# Nanobody design against a Phd/YefM antitoxin

The target is a type II toxin-antitoxin system Phd/YefM family antitoxin from Lactiplantibacillus.

Target sequence: MRAVPYNQFQRNLSNYMKQVNHDSDSLLVTTKQPENAIVVIGKRDYDAMQETMYLLSSEKTHAEINRGAAQFNDHSGG

Starting nanobody, numbered sequentially along the chain: QVQLQESGGGLVQAGGSLRLSCAASGRTGSINLVGWFRQAPGKEREFVAAILWLGPVTKYVDSVKGRFTISRDNSKNTVYLEMNSLKPEDTAVYYCGAVPLRRVGGVLPEEYDYWGQGTQVTVSS

Here is the predicted structure of the unmutated complex.
């Protein structure tokens, strides 16, 4: 995970928000006090993670439904 | 742009233990889910266990529950599979796979975009 100091994140907030969403990436924002560190991900990526958590709670039905959705979610290929 | 490399496979007697490692590199901040799969000769790749990259949620196939433990070390970008009470039927090539953040994944191998090369686990009687 890429780490960015708090002051750098603060100075470039708008650009980091655009990068996180565009690249589907996560950031660790670090501070002098490690307990105040945060992880930043885009809202669309957070929603996909929530759906994955739901899928892991179900063994069969949701996996069959989601095969097509996973294909459409991969816009950049890979 | 995620690379995965498995290690820790080998030959072990039934009842023994092995610890597999899956080291991730490249754009590891873009990982959602990491899973372990296994493939015996002439069979399809089957799900073993999975863990969220950003959280503690795990899933196991029923045949390994209580014997295998999946875990993660964020400082090393590495996922582990601790395999205890190994049986001859656990013999397979073990693969780790990853699902990127924007994608939804679970227990099906076709949901995983990135794969390692595999590591052989052989459990003798």
């Amino acid at each position: 995970m890429r780490a960015v100091p708090y002051n750098q994140f603060q100075r470039n907030l708008s650009n980091y928000m655009k990068q996180v969403n565009h690249d589907s990436d996560s950031l660790l924002v670090t501070t002098k006090q490690p307990e105040n560190a945060i992880v930043v991900i885009g809202k669309r990526d957070y929603d996909a993670m929530q759906e994955t958590m739901y899928l892991l709670s179900s063994e069969k039905t949701h996996a069959e439904i989601n095969r097509g959705a996973a294909q459409f979610n991969d816009h950049s290929g890979g | 742009q995620v690379q995965l490399q498995e290690s820790g496979g080998g030959l072990v007697q039934a009842g023994g233990s092995l610890r597999l490692s899956c080291a991730a590199s490249g754009r590891t901040g873009s990982i959602n889910l990491v899973g372990w799969f296994r493939q015996a000769p002439g069979k399809e790749r089957e799900f073993v266990a999975a863990i969220l990259w950003l959280g503690p949620v795990t899933k196991y196939v029923d045949s390994v529950k209580g014997r295998f433990t999946i875990s993660r070390d964020n400082s090393k970008n590495t996922v582990y599979l601790e395999m205890n009470s190994l049986k001859p039927e656990d013999t397979a090539v073990y693969y780790c796979g990853a699902v990127p953040l924007r994608r939804v994944g679970g227990v099906l191998p076709e949901e995983y975009d990135y794969w390692g090369q595999g590591t052989q686990v052989t459990v003798s009687s």

All structures and binding changes here come from computer prediction, not measurement.

## Step 1

How do Ser30Lys and Asn32Arg in CDR1, with Leu52Tyr in CDR2, affect the starting nanobody?

Result: The modelled interaction gets weaker, so the starting design remains the parent. In the parent, the Ser30 backbone and Asn32 hydrogen-bond to target Asp25 and Thr52, respectively, while Leu52 rests against target Met53. The larger replacements may crowd these sites, but the variant cannot be placed reliably.

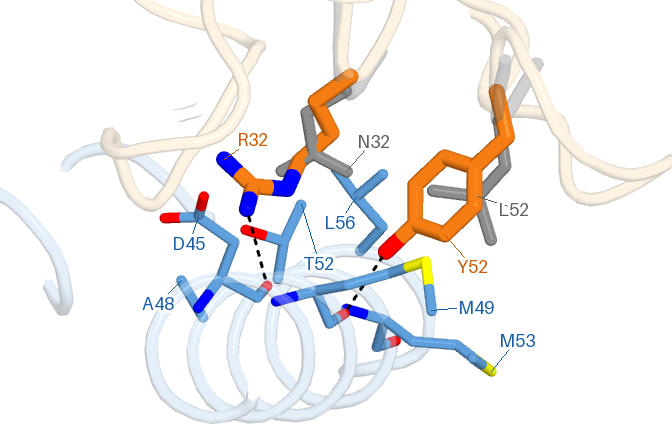
Leu52Tyr and Asn32Arg near target Met49, Thr52 and Met53, with old side chains gray, new ones orange and target residues blue. Dashes in these pictures mark polar contacts in a single prediction; a bond that most other predictions lack is treated as absent in the text.

## Step 2

What follows from Gly29Ala and Leu33Phe in CDR1, plus Leu52Val in CDR2?

Result: The set is predicted to diminish binding sharply and is dropped. Gly29 hydrogen-bonds through its backbone to target Ser26, and the two leucines touch target Thr52 and Met53. Glycine may allow a backbone shape that alanine resists, although the variant's position is too uncertain to check this.

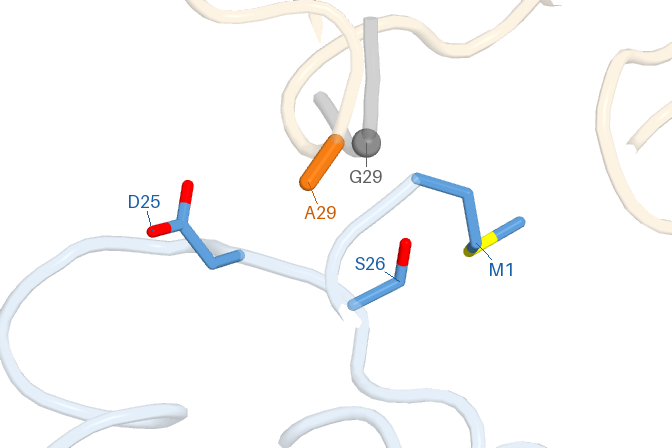
Gly29Ala beside target Met1, Asp25 and Ser26.

## Step 3

Does Leu52Pro in CDR2, with Gly106Tyr and Asp113Ala in CDR3, make a difference?

Result: Predicted binding is about unchanged, and the parent stays. Pro52 keeps contact with target Met53 and adds Leu56. Where Gly106 only grazed target Leu56, tyrosine lies against Leu55, Leu56 and Ile65 and hydrogen-bonds to the Leu55 backbone. Position 113 stays clear of the target.

The nanobody also moves, gaining a salt bridge from Arg27 to target Asp23 but losing the contacts of its Leu33 and Lys59. Gains and losses may cancel.

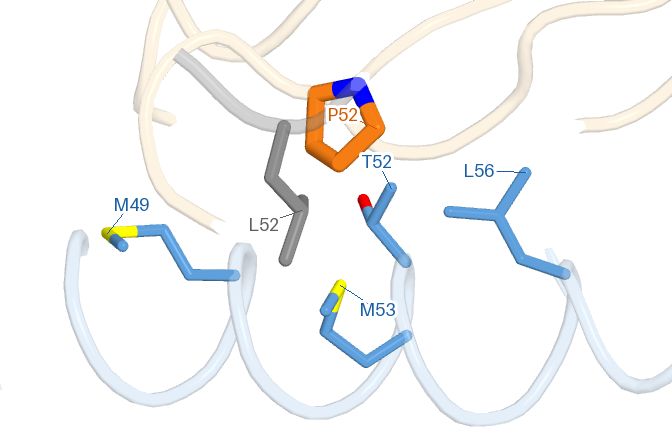
Leu52Pro near target Thr52, Met53 and Leu56.

## Step 4

How does the nanobody fare with Arg27His in CDR1 and Arg103Ser and Val104Gly in CDR3?

Result: It underperforms in silico and is set aside. Arg27 forms a salt bridge with target Asp25 and a hydrogen bond to the Asp23 backbone, which shorter, mostly neutral histidine would struggle to reproduce. Glycine removes the Val104 side chain lying against target Ala48 and Glu51, while Arg103 had little contact to lose. No dependable arrangement emerges to test these explanations.

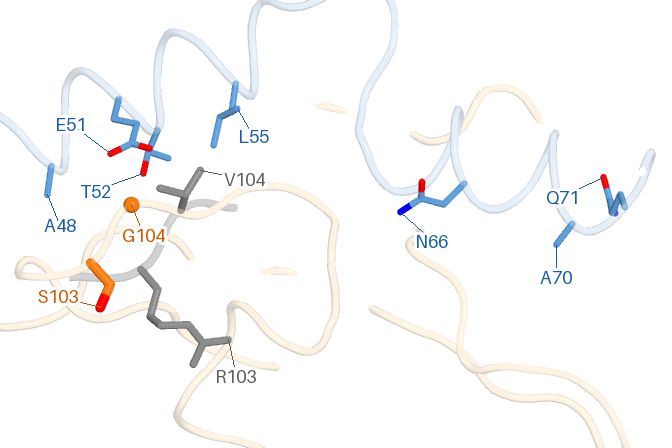
Val104Gly and Arg103Ser near target Ala48, Glu51 and Thr52.

## Step 5

What happens with Gly55Val and Lys59Ile in CDR2 and Arg102Lys in CDR3?

Result: The modelled interaction gets stronger, and this variant becomes the parent. Lys59 touched target Leu56, whereas isoleucine also reaches His62 and Ile65, plausibly because a branched hydrocarbon suits this largely nonpolar helical surface. Val55 brushes target Met53, which glycine did not, and Lys102 keeps arginine's contact with target Ser24.

The nanobody resettles, bringing its Phe47 and Val61 against target Ile65 and its Leu54 against target Ile41. Its Leu33 leaves target Thr52, and its Val57 leaves target Leu56. The credit belongs to the set as a whole.

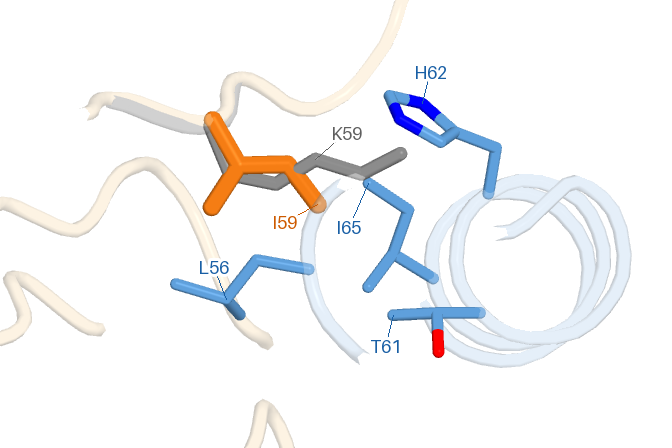
Lys59Ile near target Leu56, His62 and Ile65, with the old binder laid onto the new pose.

## Step 6

What is the effect of Leu52Trp in CDR2 with Leu101Arg and Gly105Leu in CDR3?

Result: The combination is computed to be highly unfavorable and is not kept. Leu52 sits against target Thr52 and Met53, Leu101 meets target Asp25, Ile41 and Asp45, and the Gly105 backbone hydrogen-bonds to target Thr52. Arginine might seem suited to the aspartates, but all three substitutions add bulk at existing contacts. Crowding is only a guess, since the variant's placement is unresolved.

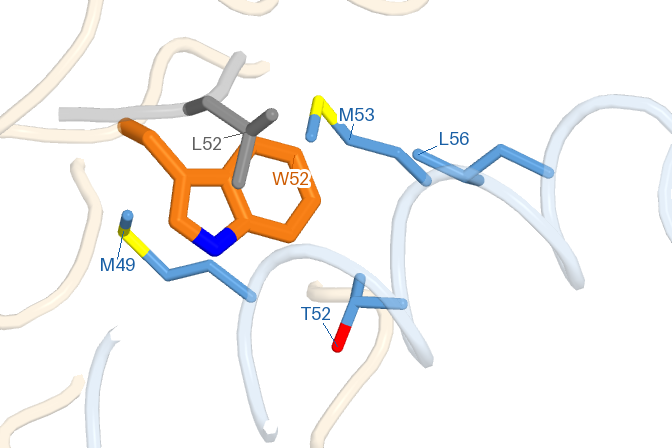
Leu52Trp near target Met49, Thr52, Met53 and Leu56.

## Step 7

Do the charge-preserving CDR3 substitutions Arg103Lys and Glu111Asp matter?

Result: The pair is predicted to boost binding and passes into the new parent. Lys103, like arginine, only skims target Ala48 and Thr52, and neither residue at 111 holds a contact. Elsewhere, binder Ser30 gains hydrogen bonds to target Asp25 and the Ser24 backbone, while Leu101 loses target Ile41. Any benefit seems indirect.

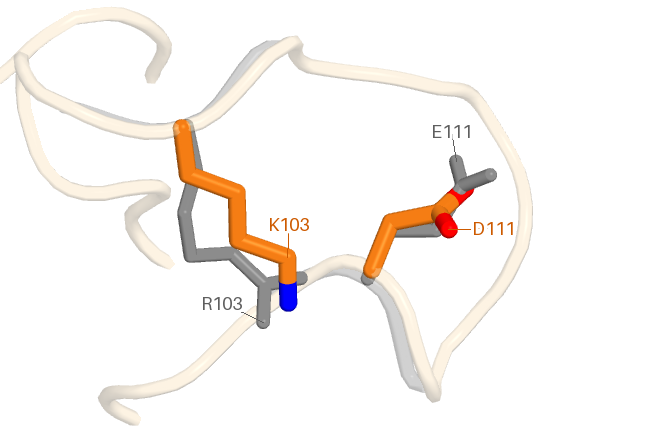
Arg103Lys and Glu111Asp, with no target residue close enough to be drawn.

## Step 8

What comes of Trp53Met in CDR2 together with Pro100Ala and Glu110Ser in CDR3?

Result: This variant outperforms the parent in silico and replaces it. None of these positions touches the target consistently, before or after. Binder Val55 now nestles against target Met49 and Met53, a good nonpolar match. However, Ser30 loses its newly gained hydrogen bonds, and Asn32 loses its bond to target Thr52. The loops may settle differently, but the contacts do not fully explain the gain.

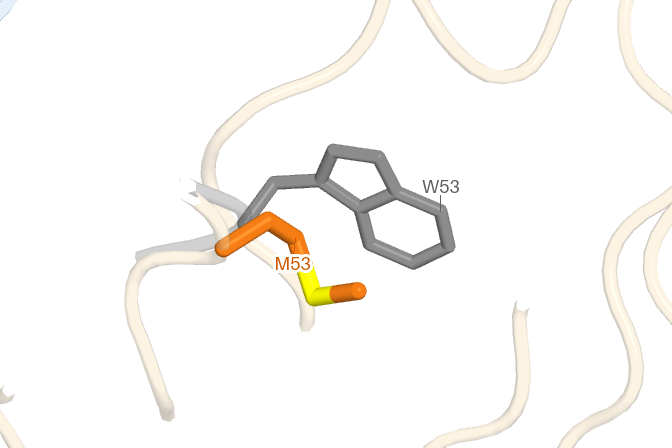
Trp53Met, with no target residue near enough to be shown.

## Step 9

How do Ser30Tyr, Val55Leu and Gly105Arg, one in each CDR, compare with the parent?

Result: The modelled interaction gets much weaker, and the parent stands. Ser30 and Gly105 make backbone hydrogen bonds to target Asp25 and Thr52, while Val55 lies against the target's methionines. Larger side chains could disturb these close approaches, though no trustworthy complex is obtained to show it.

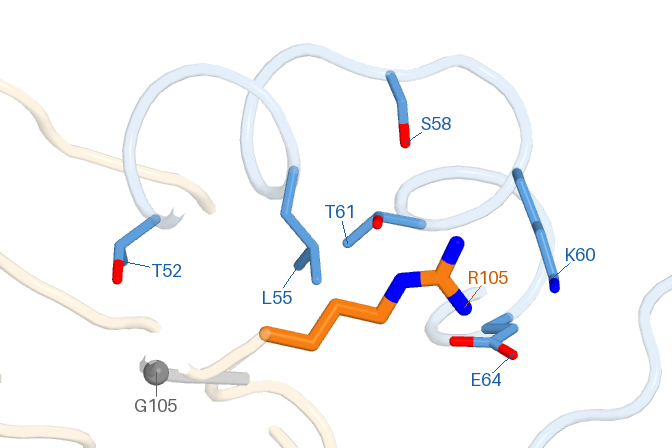
Gly105Arg near target Thr52, Leu55 and Thr61, with the variant laid onto the earlier design's pose.

## Step 10

What do Val104Thr, Gly105Ser and Leu108Pro do in CDR3?

Result: They are predicted to diminish binding greatly and are discarded. Thr104 keeps valine's contacts with target Ala48 and Glu51, and its backbone now hydrogen-bonds to target Thr52, a bond that position 105 loses. Position 108 has no lasting contact either way, but neighboring Val107 leaves target Thr61. Serine and proline both restrict the backbone more than the residues they replace, so the loop may fit less well.

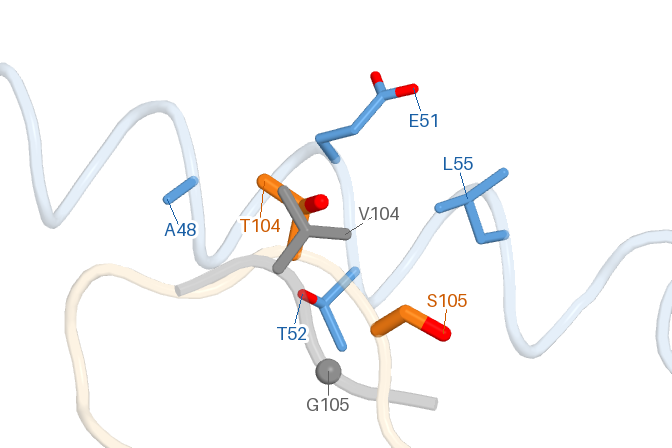
Val104Thr and Gly105Ser beside target Ala48, Glu51, Thr52 and Leu55.

## Step 11

What happens when Ser30Gly in CDR1 and Leu52Ala in CDR2 trim two side chains?

Result: The pair is computed to be strongly unfavorable, so the parent is retained. Gly30 loses the backbone hydrogen bond to target Asp25, and Ala52 loses leucine's light touch on target Thr52 and Met53. New contacts from binder Asn32, Leu33 and Val61 do not compensate. Serine may help hold CDR1 in shape, even though the lost bond comes from its backbone.

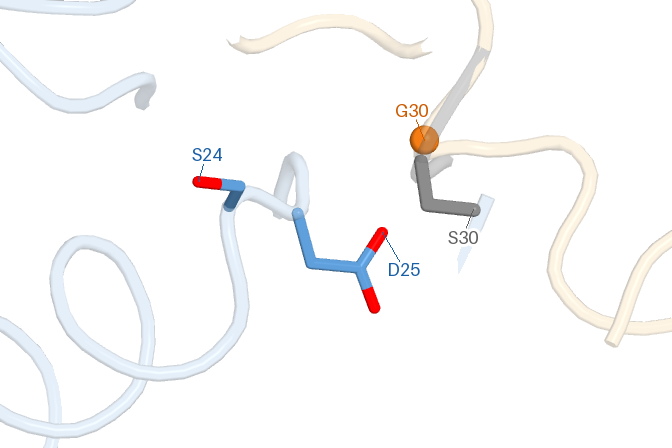
Ser30Gly next to target Ser24 and Asp25.

## Step 12

How does the design respond to Arg27Leu, Leu54Ala and Gly105Pro, spread across the three CDRs?

Result: It underperforms badly in silico and goes no further. Leu27 cannot form arginine's salt bridge to target Asp25, and Ala54 offers less surface than leucine to target Ile41 and Met49. Proline lacks a backbone NH and could disrupt the bond from position 105 to target Thr52. These remain inferences, as the variant's position is uncertain.

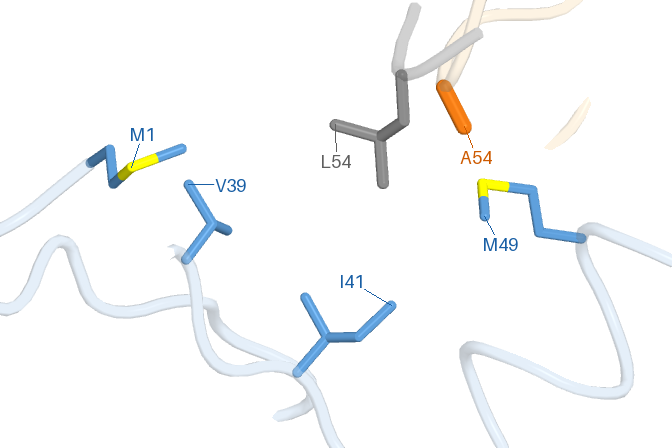
Leu54Ala near target Val39, Ile41 and Met49.

## Step 13

What is the effect of the aromatic substitutions Ser30Tyr in CDR1 and Leu101Phe and Leu108Tyr in CDR3?

Result: The modelled interaction gets far weaker, and none is adopted. Tyr30 and Phe101 both lean on target Ser24 and give up target Asp25, though Phe101 keeps Asp45. Tyr108 merely grazes target Glu64. Binder Arg27 loses its salt bridge and Gly29 its bonds to target Ser26, despite added contacts from Leu33 and Leu52. The rings appear to displace a polar network.

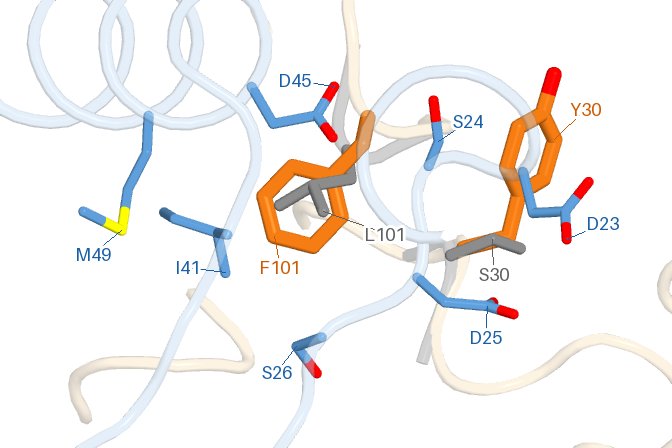
Leu101Phe and Ser30Tyr around target Ser24, Asp25, Ser26 and Asp45.

## Step 14

Where do Gly29Arg in CDR1, Leu52Ile in CDR2 and Gly105Arg in CDR3 lead?

Result: A large loss of binding is predicted, leaving the parent in place. The glycines make backbone hydrogen bonds to target Ser26 and Thr52, whereas Leu52 is only lightly engaged. Long, charged side chains may not fit where the backbone comes so close, but the variant yields no reliable placement.

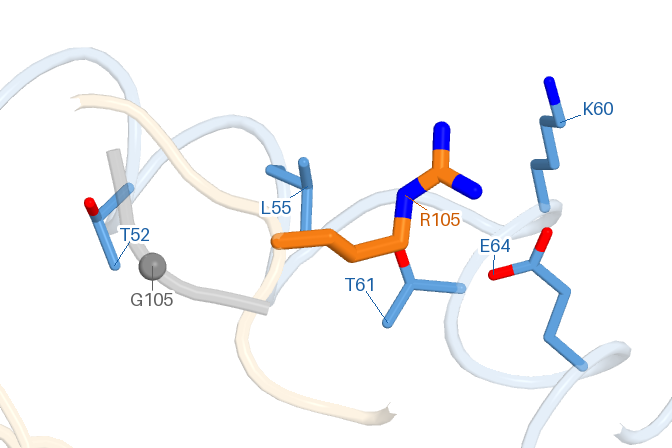
Gly105Arg near target Thr52, Leu55 and Glu64, with the variant overlaid on the earlier design's pose.

## Step 15

What changes with Arg27Glu and Ser30Leu in CDR1 and Pro109Leu in CDR3?

Result: The set is computed to be very unfavorable and is dropped. The nanobody shifts, and Glu27 keeps none of arginine's bonds to target Asp23 and Asp25, as might be expected of a negative charge near aspartates. Leu30 loses the bond to target Asp25 and only brushes Ser24. Position 109 stays out of contact.

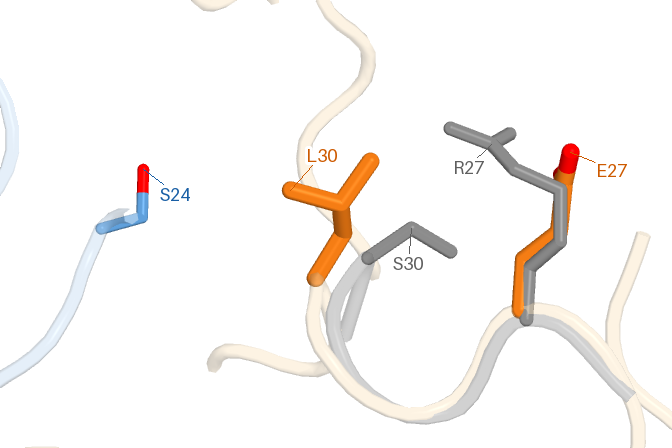
Ser30Leu and Arg27Glu with target Ser24, the old binder laid onto the new pose.

## Step 16

How do Arg27Tyr in CDR1 and Lys103Met and Pro109Leu in CDR3 perform?

Result: The variant heavily underperforms in silico, so the parent continues. Lys103 and Pro109 have little or no target contact, which makes removing the charge that pairs Arg27 with target Asp25 a plausible cause. Still, the new complex is unresolved, and changes in CDR3 shape could contribute.

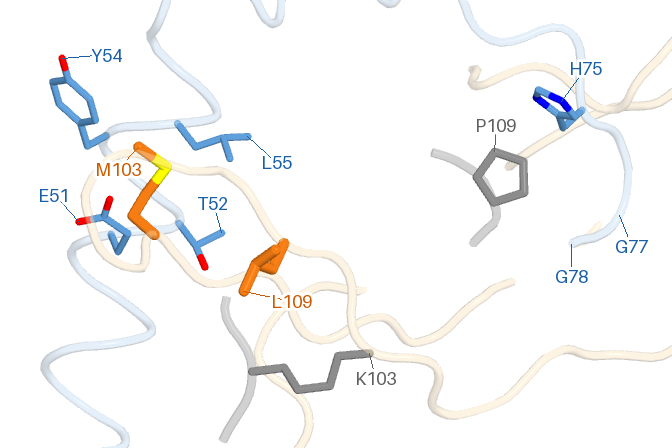
Lys103Met and Pro109Leu with target Glu51, Thr52 and Leu55, the variant laid onto the earlier design's pose.

## Step 17

What results from Gly29Phe in CDR1 with Leu54Ser and Ile59Thr in CDR2?

Result: The modelled interaction weakens greatly, and the parent is kept. Phe29 rests against target Asp25 instead of bonding to Ser26, and neighboring Arg27 and Ser30 lose their bonds too. Ser54 loses target Ile41 and only skims Met49, while Thr59 keeps target Leu56 but loses His62 and Ile65. Small polar residues probably cover these surfaces poorly, and gains at binder Asn32, Leu33 and Glu46 fall short.

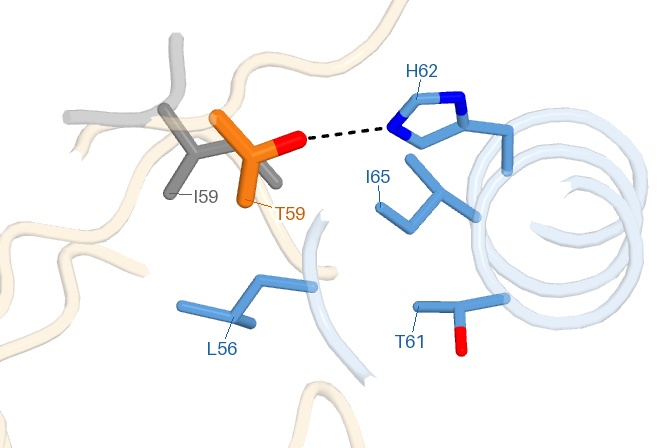
Ile59Thr near target Leu56, His62 and Ile65.

## What this target wants from a binder

The best design is the parent from step 8, carrying Trp53Met, Gly55Val, Lys59Ile, Pro100Ala, Arg102Lys, Arg103Lys, Glu110Ser and Glu111Asp. It is predicted to bind far better than the start, with moderate confidence in its interface.

Final sequence: QVQLQESGGGLVQAGGSLRLSCAASGRTGSINLVGWFRQAPGKEREFVAAILMLVPVTIYVDSVKGRFTISRDNSKNTVYLEMNSLKPEDTAVYYCGAVALKKVGGVLPSDYDYWGQGTQVTVSS

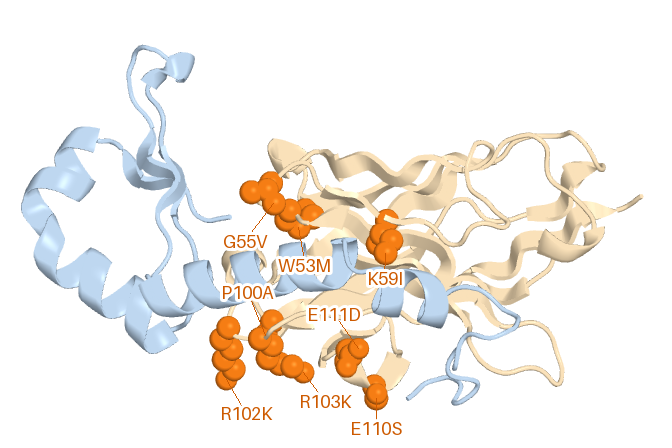
The final complex, with the target pale blue, the binder pale orange and side chains that differ from the start as orange spheres.

Because substitutions always come in groups, individual preferences are inferences. Against target Asp23 to Ser26, the predictions favor a polar CDR1: Arg27 for its charge, and Gly29 and Ser30 for backbone hydrogen bonds.

In CDR2 they favor medium-sized nonpolar side chains: Leu54 against target Ile41 and Met49, Val55 against target Met49 and Met53, and Ile59 against target Leu56, His62 and Ile65. Framework Phe47 also meets target Ile65. In CDR3 they favor keeping Leu101 beside target Asp25 and Asp45, Val104 against target Ala48 and Glu51, and Gly105 close to target Thr52.

The predictions argue against replacing Arg27, Gly29, Ser30 or Gly105, shrinking Leu54, or making Ile59 polar, since every variant doing so fares worse. Modest substitutions at the edge of the interface or away from it, like those in steps 7 and 8, look more promising than added bulk at existing contacts.